# Mutating a minibinder against secoisolariciresinol dehydrogenase

The target was secoisolariciresinol dehydrogenase from Pentapetalae.

Target sequence: MSANSSATPITKILDGKVALITGGASGIGESTTRLFVRHGAKVLIVDVQDDFGHSVCKDIGSDSISYIHCDVTNESNVEKAMDMAISKYGKLDIMFNNTGISSNIGSQI

Starting binder sequence: SSASFELLGRLTLDGRDVEVYVQRTPYSVTLYAKPVDEEPRVYLSAVRLNLDDDSPQIIALVDEDGNGKFDDGLEIIKDPELKELFRRAQ

Co-folded model of the target and the binder:
């Protein structure tokens, strides 16, 4: 998995890509958000935790990150978030589903 | 409503036995690998790189050291068994 790491700087694998990350304001979703931005992506964080989402955006401090309040169980909210990604960044390439991973995978299934 | 996870199978990734789960939504498919002989956690997640591509590349994020962060890598999937599981999940 890590075979591509080298003595050179991080390859921008996601350069020019636009991603929407659900649950992206905290935990695994936040680390994914930061990794995507580090790899050159523009990221729209969707979450219900507004303070955490705004904090991540402020910390990164660039045009590469945005936040929208989105309850992923509400189809209208998801459509609005997808529309915002397209409106703000011109397209949507990646949808990373992170909502509920810890509670579902982190316990016995 | 709430997300559902389906167990797709079990395989070995870099010497680690994992169970692979899929989450499907109307908008995307994501795979998750959970180690079988360790405390429950997400070892790997995989997603399509281009939503509208007929033959999309698949990227993987890995938590090698178990710290709950995907800070060890982001790479294009080359493992043929994982690629096939993703193909079947779509």
């Amino acid at each position: 998995m890590s075979a591509n790491s080298s003595a050179t700087p991080i390859t921008k694998i996601l350069d020019g890509k636009v991603a929407l990350i659900t649950g992206g304001a905290s935990g695994i979703g936040e680390s994914t958000t930061r990794l995507f931005v580090r790899h050159g992506a523009k990221v729209l964080i969707v979450d219900v935790q507004d303070d955490f989402g705004h904090s991540v955006c402020k910390d990164i401090g660039s045009d590469s990150i945005s936040y929208i309040h989105c309850d992923v169980t509400n189809e209208s909210n998801v459509e609005k978030a997808m529309d915002m990604a397209i409106s703000k960044y011109g397209k949507l390439d990646i949808m990373f589903n992170n909502t509920g991973i810890s509670s579902n995978i982190g316990s016995q299934i | 409503s709430s997300a559902s996870f389906e167990l797709l199978g079990r395989l070995t990734l870099d010497g680690r036995d994992v169970e692979v789960y899929v989450q499907r939504t109307p908008y995307s498919v994501t795979l998750y690998a959970k180690p079988v002989d360790e405390e429950p956690r997400v070892y790997l997640s995989a997603v399509r790189l281009n939503l509208d591509d007929d033959s999309p590349q698949i990227i993987a994020l890995v938590d090698e050291d178990g710290n709950g962060k995907f800070d060890d890598g982001l790479e294009i999937i080359k493992d043929p068994e994982l690629k096939e599981l993703f193909r079947r999940a779509q």

Every structure and binding effect described here was computed, not measured.

## Round 1: S1A and Y27W

In the binder's loops, Ser1 grazed the target's Thr73, while Tyr27 rested against Val78, Met82 and Met95. Together, S1A and Y27W were predicted to be neutral, and the starting design remained the parent sequence. Ala1 settled against target Thr73 and Trp27 additionally reached Glu75, but this extra contact brought no evident gain.

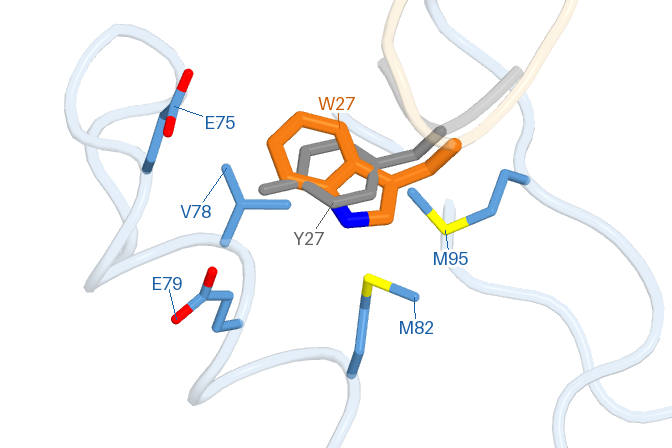
Y27W, with the old side chain gray, the new one orange, and target Glu75, Val78, Glu79, Met82 and Met95 blue. Dashes in these pictures mark polar contacts in a single prediction; only those that persist from model to model count as bonds in the text.

## Round 2: L44D and K78D

Neither Leu44, on the binder's fourth strand, nor its loop residue Lys78 touched the target consistently. Predicted affinity decreased sharply with aspartate at both positions, and the pair was discarded. No reliable pose emerged. Lost contacts cannot explain this, although aspartate suits strands poorly and may have disturbed the fold.

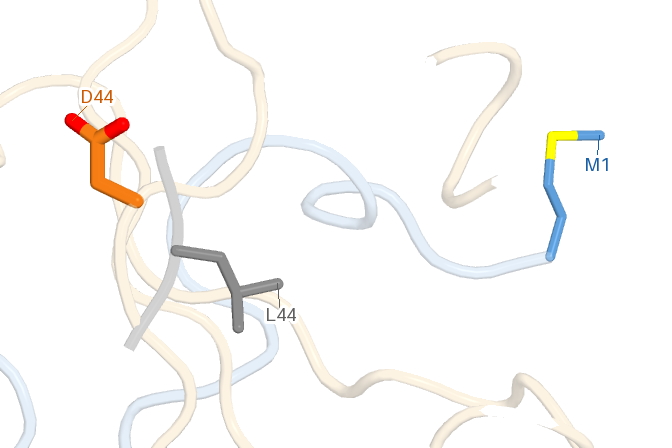
L44D, shown with target Met1.

## Round 3: V42S and I59A

The binder's loop residue Val42 met target Ile28, Ile101 and Ile105, and its fifth-strand Ile59 met Leu14 and Phe36. V42S with I59A gave a far poorer predicted binder, so the parent sequence stayed. The variant could not be placed confidently, perhaps because the smaller side chains left hydrophobic target surface uncovered.

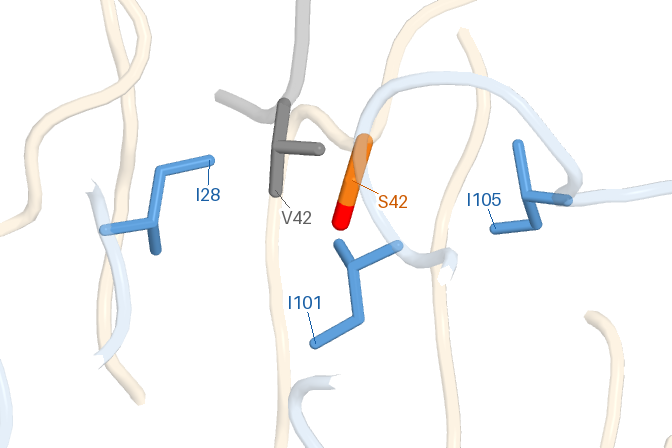
V42S beside target Ile28, Ile101 and Ile105.

## Round 4: Y27W

Binder Tyr27, lying against target Val78, Met82 and Met95, now became tryptophan on its own. The mutation was predicted to be tolerated, without benefit, and was not kept. Trp27 again added target Glu75, while binder Pro40 lost target Gly106. Tyrosine apparently covered this patch well enough.

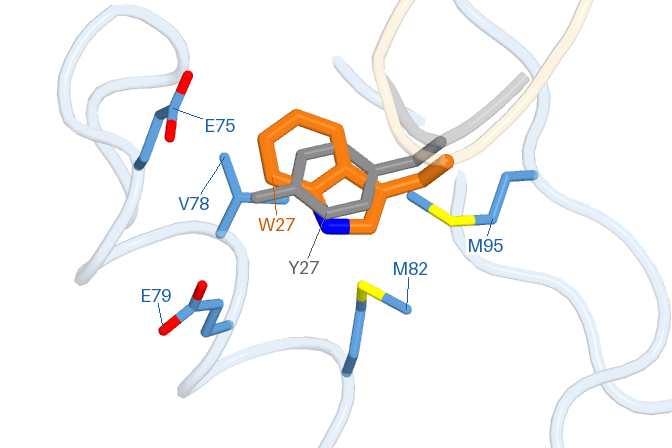
Y27W among target Glu75, Val78, Glu79, Met82 and Met95.

## Round 5: V47I and R48F

On the binder's fourth strand, Val47 contacted target Ile94 and Phe96, and Arg48 brushed Asp93 and Ile94. V47I with R48F was predicted to be deleterious and was dropped. Ile47 also reached target Phe36, but Phe48 only skimmed Ile94. Binder Ser28 and Thr30 lost hydrogen bonds to target Asn97, suggesting that added bulk disturbed the neighboring strand's fit.

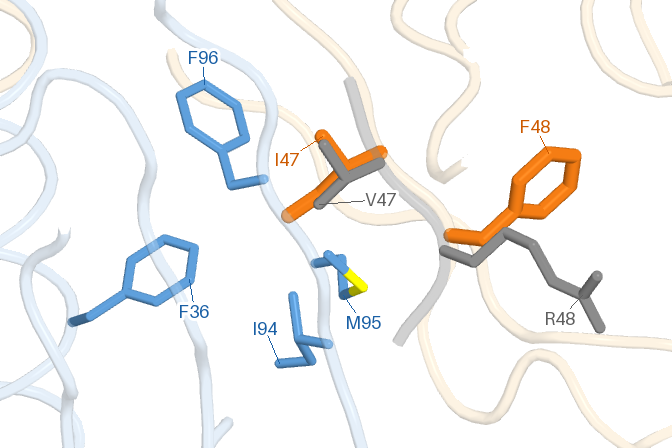
V47I and R48F with target Phe36, Ile94, Met95 and Phe96.

## Round 6: S28V and T30L

The binder's third-strand Ser28 and Thr30 touched target Met95 and Phe96, respectively, and both hydrogen-bonded to Asn97. Exchanging them for valine and leucine was predicted to destabilize the complex severely, and neither was retained. No dependable pose remained. Larger side chains without hydroxyl groups probably could not reproduce the close, polar fit.

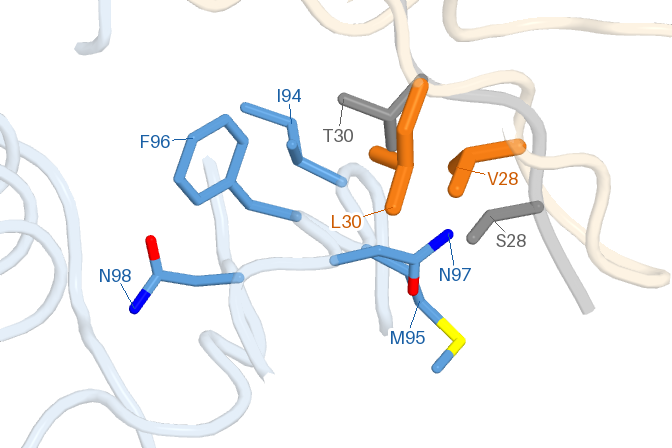
T30L and S28V, overlaid on the earlier pose, with target Ile94 through Asn98.

## Round 7: L49I and N50H

Binder Leu49, on the fourth strand, lay against target Lys17 and Ile94, while its neighbor Asn50 hydrogen-bonded to Lys17. L49I with N50H left predicted affinity about the same, and the parent sequence stood. Ile49 kept only Ile94, and His50 bonded to Lys17 through its backbone. Binder Leu51 lost its backbone bond to target Asp93, apparently at little net cost.

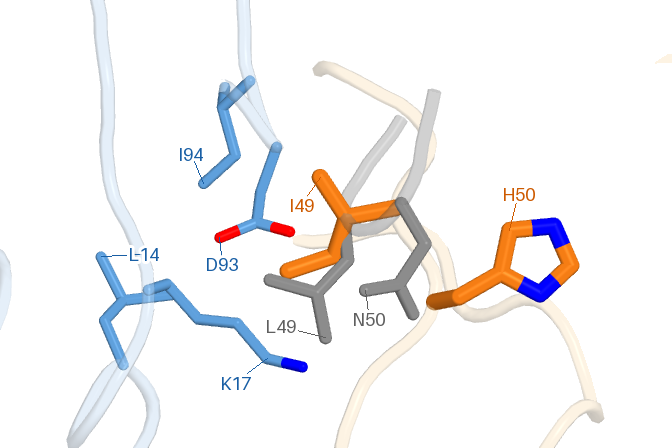
L49I and N50H near target Leu14, Lys17, Asp93 and Ile94.

## Round 8: L13R and Y21E

The binder's first-strand Leu13 had no lasting target contact, whereas its second-strand Tyr21 leaned on target Ile105 and Ile109. Arginine and glutamate in their places were predicted to be neutral and were not adopted. Arg13 stayed free of the target. Binder Glu21 and Lys34 formed hydrogen bonds to target Asn104, and binder Gln23 to Asn97, possibly offsetting the bonds that binder Ser28 and Thr30 lost to Asn97.

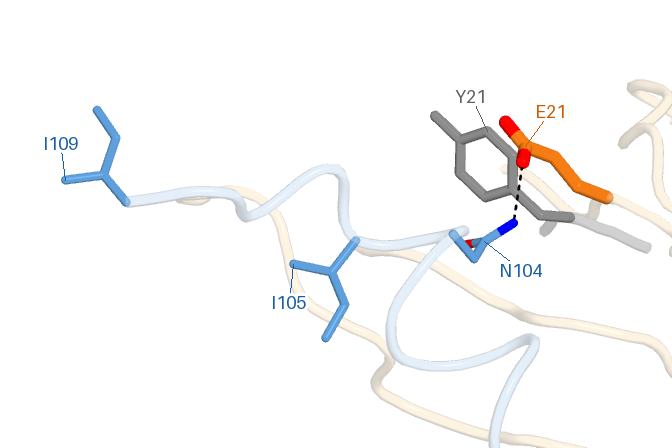
Y21E with target Asn104, Ile105 and Ile109.

## Round 9: L49K and E64T

Binder Leu49, touching target Lys17 and Ile94, became lysine, and Glu64, in a binder loop without steady contact, became threonine. The combination was predicted to be highly damaging and was rejected. It yielded no trustworthy pose. A positive charge beside target Lys17 was a plausible cause, though E64T may have contributed.

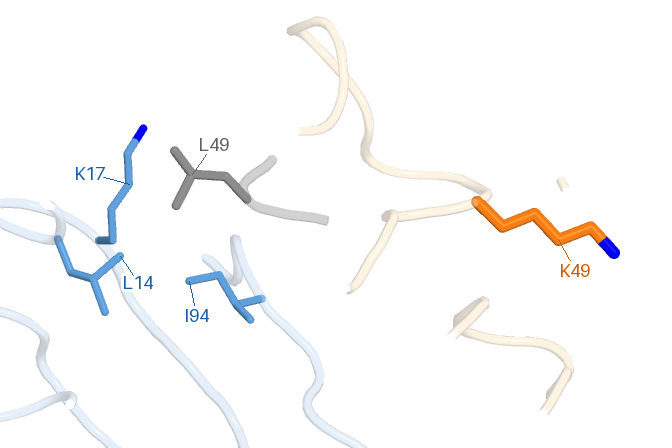
L49K, overlaid on the earlier pose, with target Leu14, Lys17 and Ile94.

## Round 10: D14Q and F70L

Among the binder's loop residues, Asp14 made no regular contact, while Phe70 touched target Ile28 and bonded through its backbone to Ser31. Predicted affinity hardly changed with D14Q and F70L, which were left behind. Gln14 remained unengaged, and Leu70 kept Ile28 but lost the Ser31 bond. An aromatic ring seemed dispensable here.

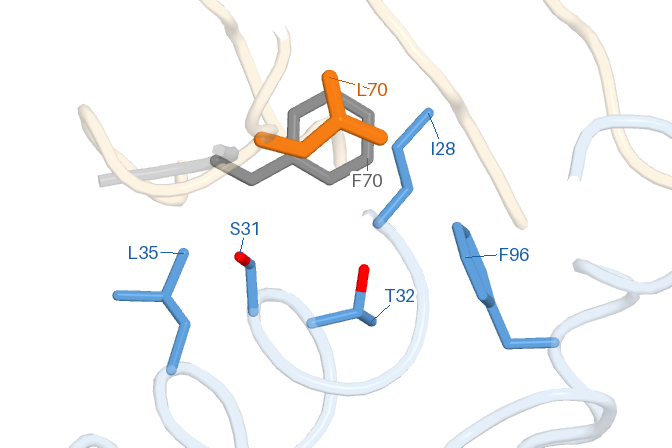
F70L with target Ile28, Ser31, Thr32, Leu35 and Phe96.

## Round 11: P26K and L49I

Pro26, in a binder loop, had no steady partner, and binder Leu49 contacted target Lys17 and Ile94. P26K with L49I was predicted to be beneficial, and this variant became the parent sequence. Lys26 formed a salt bridge with target Glu75, Ile49 kept leucine's partners, and the backbone of binder Asp72 bonded to target His39. The charge pair was a likely contributor, since L49I had brought no gain alongside N50H, but neither mutation was tried alone.

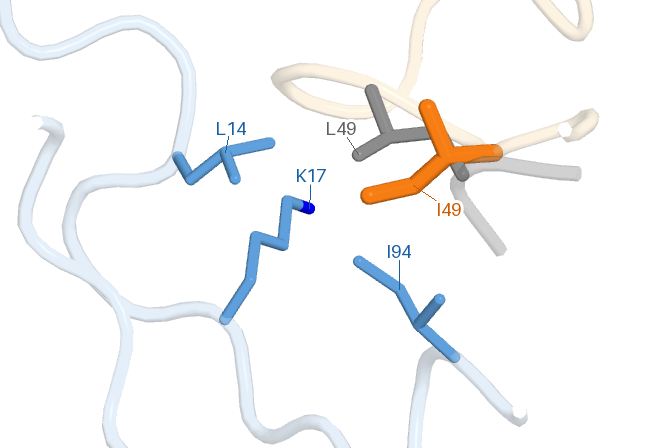
L49I beside target Leu14, Lys17 and Ile94.

## Round 12: T30G

Binder Thr30 fitted against target Phe96 and Asn97, hydrogen-bonding to the latter's backbone and side chain. With glycine there, predicted affinity decreased, so threonine stayed. Gly30 made no persistent contact. Removing the side chain probably cost both packing and polar bonds, and may have loosened the strand.

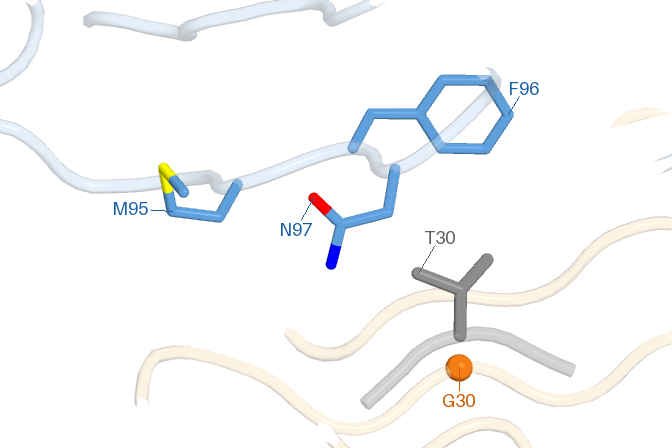
T30G with target Met95, Phe96 and Asn97.

## Round 13: Q23L and G73A

The binder's second-strand Gln23 touched target Asn97 and bonded to the backbone of Thr99, while its loop residue Gly73 grazed target His39. Q23L and G73A were predicted to be advantageous together, and both joined the parent sequence. Leu23 kept Asn97 without the Thr99 bond, and Ala73 had no stable contact. These contacts did not explain the gain.

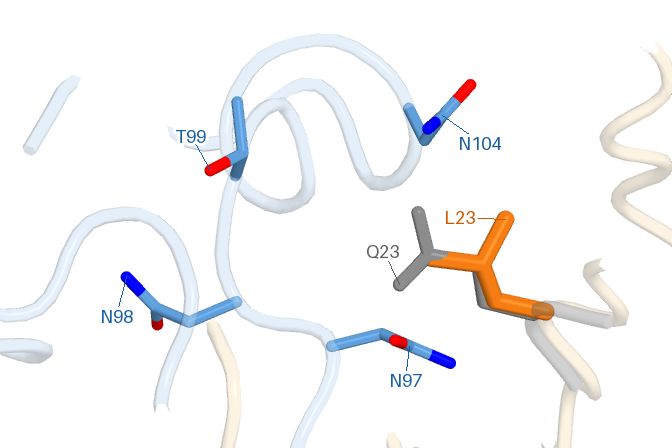
Q23L near target Asn97, Asn98, Thr99 and Asn104.

## Round 14: L74N and I76V

Within a binder loop, Leu74 nestled against target Leu14, Leu35 and His39, and Ile76 brushed Ile13. The variant carrying L74N and I76V was a much poorer predicted binder and was set aside. Asn74 merely skimmed target Ile13, Val76 made no steady contact, and binder Asp72 lost its bond to His39. Polar asparagine probably suited this largely hydrophobic patch badly, although its effect was not isolated.

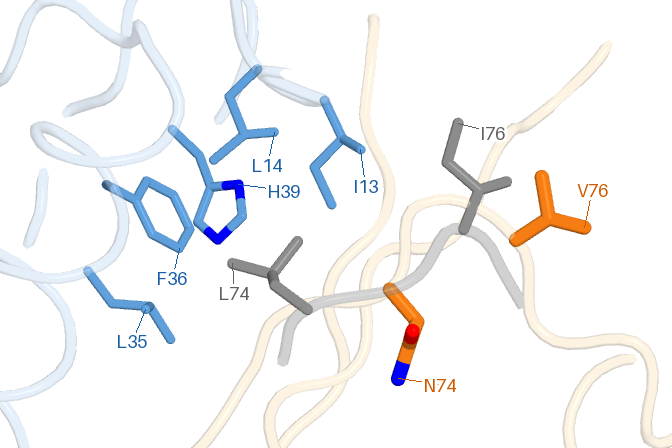
L74N and I76V with target Ile13, Leu14, Leu35, Phe36 and His39.

## Round 15: K34V

Lys34, on the binder's third strand, lay against target Ile105. K34V was predicted to stabilize the complex and was carried forward. Val34 kept the same partner. Valine plausibly offered that hydrophobic contact without lysine's charge and flexibility, and its branched side chain also favors strands.

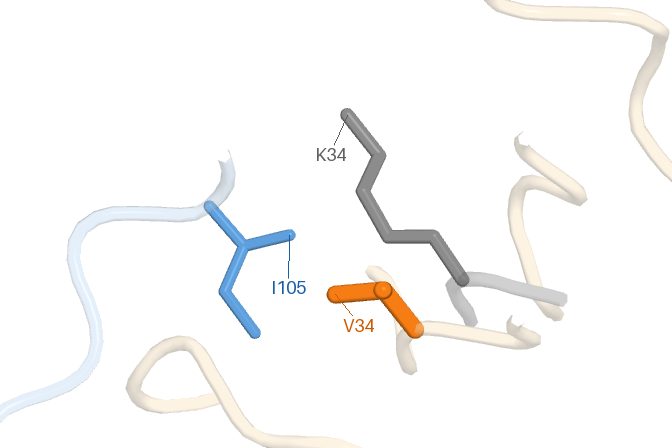
K34V beside target Ile105.

## Round 16: P40N

The binder's loop residue Pro40 sat against target Gly106. Asparagine there was predicted to be strongly deleterious, leaving the parent sequence unchanged. Asn40 only grazed target Ile105, Gly106 and Ile109. Despite new contacts elsewhere, binder Phe5 lost target Ile101, and binder Leu23 lost Asn98 and its backbone bond to Asn97. Proline's rigidity may have kept this region aligned.

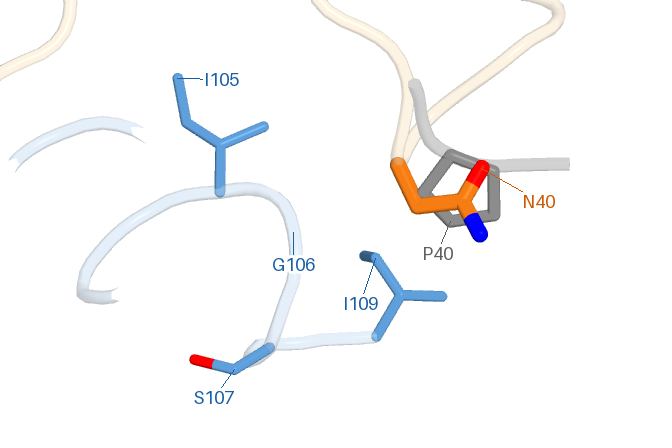
P40N with target Ile105, Gly106, Ser107 and Ile109.

## Round 17: T30N

Binder Thr30 contacted target Phe96 and Asn97 and bonded to the Asn97 backbone. Predicted affinity decreased steeply with T30N, which was discarded. Asn30 held on to Asn97 but lost Phe96, and binder Leu23 and Ser28 lost hydrogen bonds to target Asn97 and Met95, respectively. Taken with T30G, this suggested that threonine's compact, branched shape mattered alongside its polarity.

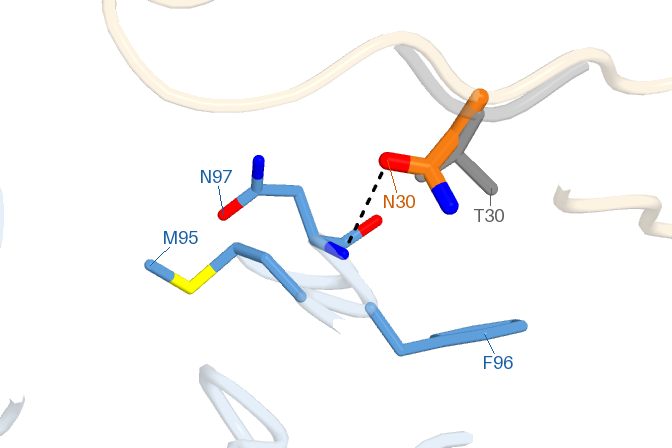
T30N near target Met95, Phe96 and Asn97.

## Round 18: K26E

K26E reversed the charge of binder Lys26, the salt-bridge partner of target Glu75. It was predicted to destabilize the complex greatly, and lysine was retained. No convincing pose was found. Because uncharged proline had been accommodated earlier, repulsion from Glu75 probably added to the loss of the bridge.

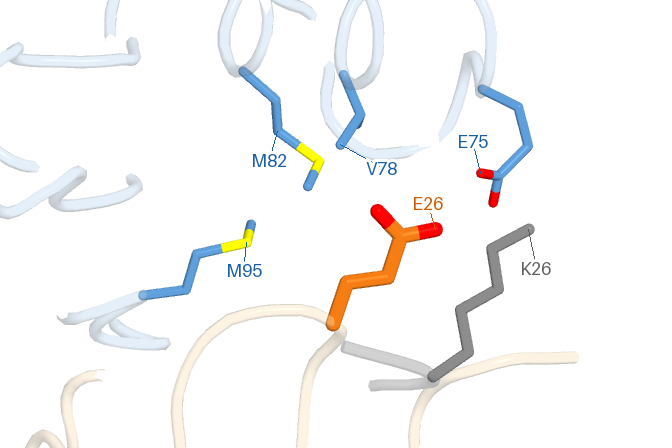
K26E, overlaid on the earlier pose, with target Glu75, Val78, Met82 and Met95.

## Round 19: Y27W and P40N

Binder Tyr27 now hydrogen-bonded to target Glu75 besides touching Val78, Met82 and Met95, and binder Pro40 met target Gly106. Y27W with P40N was predicted to be very damaging and was not kept. The pose shifted: Trp27 touched the same residues without the hydrogen bond, and Asn40 had no steady contact. P40N could account for the decline, having caused a similar one alone.

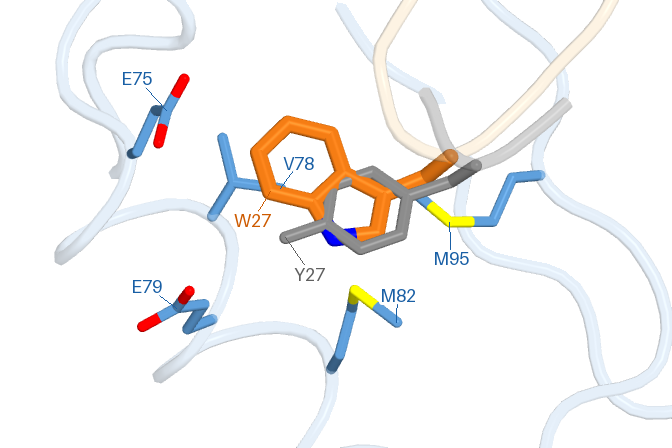
Y27W with target Glu75, Val78, Glu79, Met82 and Met95.

## The final design: Q23L, P26K, K34V, L49I and G73A

The best design was the parent sequence established in round 15. It was a far better predicted binder than the start, with a confidently modelled interface.

Final sequence: SSASFELLGRLTLDGRDVEVYVLRTKYSVTLYAVPVDEEPRVYLSAVRINLDDDSPQIIALVDEDGNGKFDDALEIIKDPELKELFRRAQ

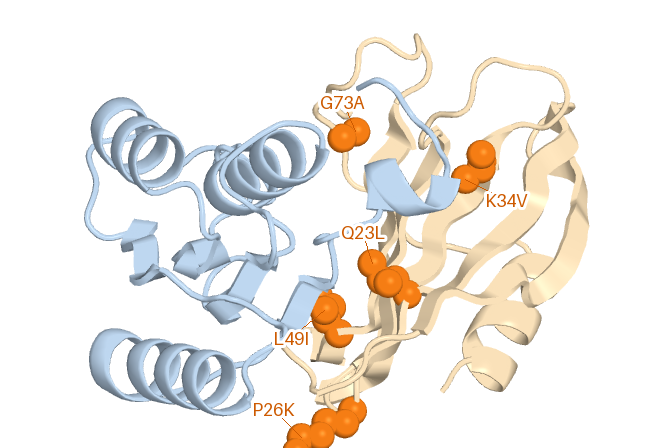
The final complex, with the target pale blue, the binder pale orange and side chains that differ from the start as orange spheres.

## What this target wants from a binder

At the center, the predictions favored small hydroxyl-bearing residues, binder Ser28 and especially Thr30, against target Met95 through Asn97. Nearby, they favored lysine at binder position 26, facing target Glu75, and accepted either tyrosine or tryptophan at 27, over Val78 and Met82.

Around this center, they favored nonpolar binder side chains: Val34 against target Ile105, rigid Pro40 against Gly106, and Val47 with leucine or isoleucine at 49 against Ile94. Binder Ile59 and Leu74 covered the target's Leu14 region, and phenylalanine or leucine at 70 covered Ile28. Apart from positions 34 and 40, the evidence for these nonpolar sites came from paired mutations, as did that for Leu23 and Ala73.

The predictions argued against a negative charge at binder position 26, glycine or asparagine at 30, and asparagine at 40. Paired mutations also cautioned against aspartate at 44, lysine at 49, extra bulk at 47 and 48, and small or polar replacements at 42, 59 and 74. Extra contacts alone did not ensure higher predicted affinity.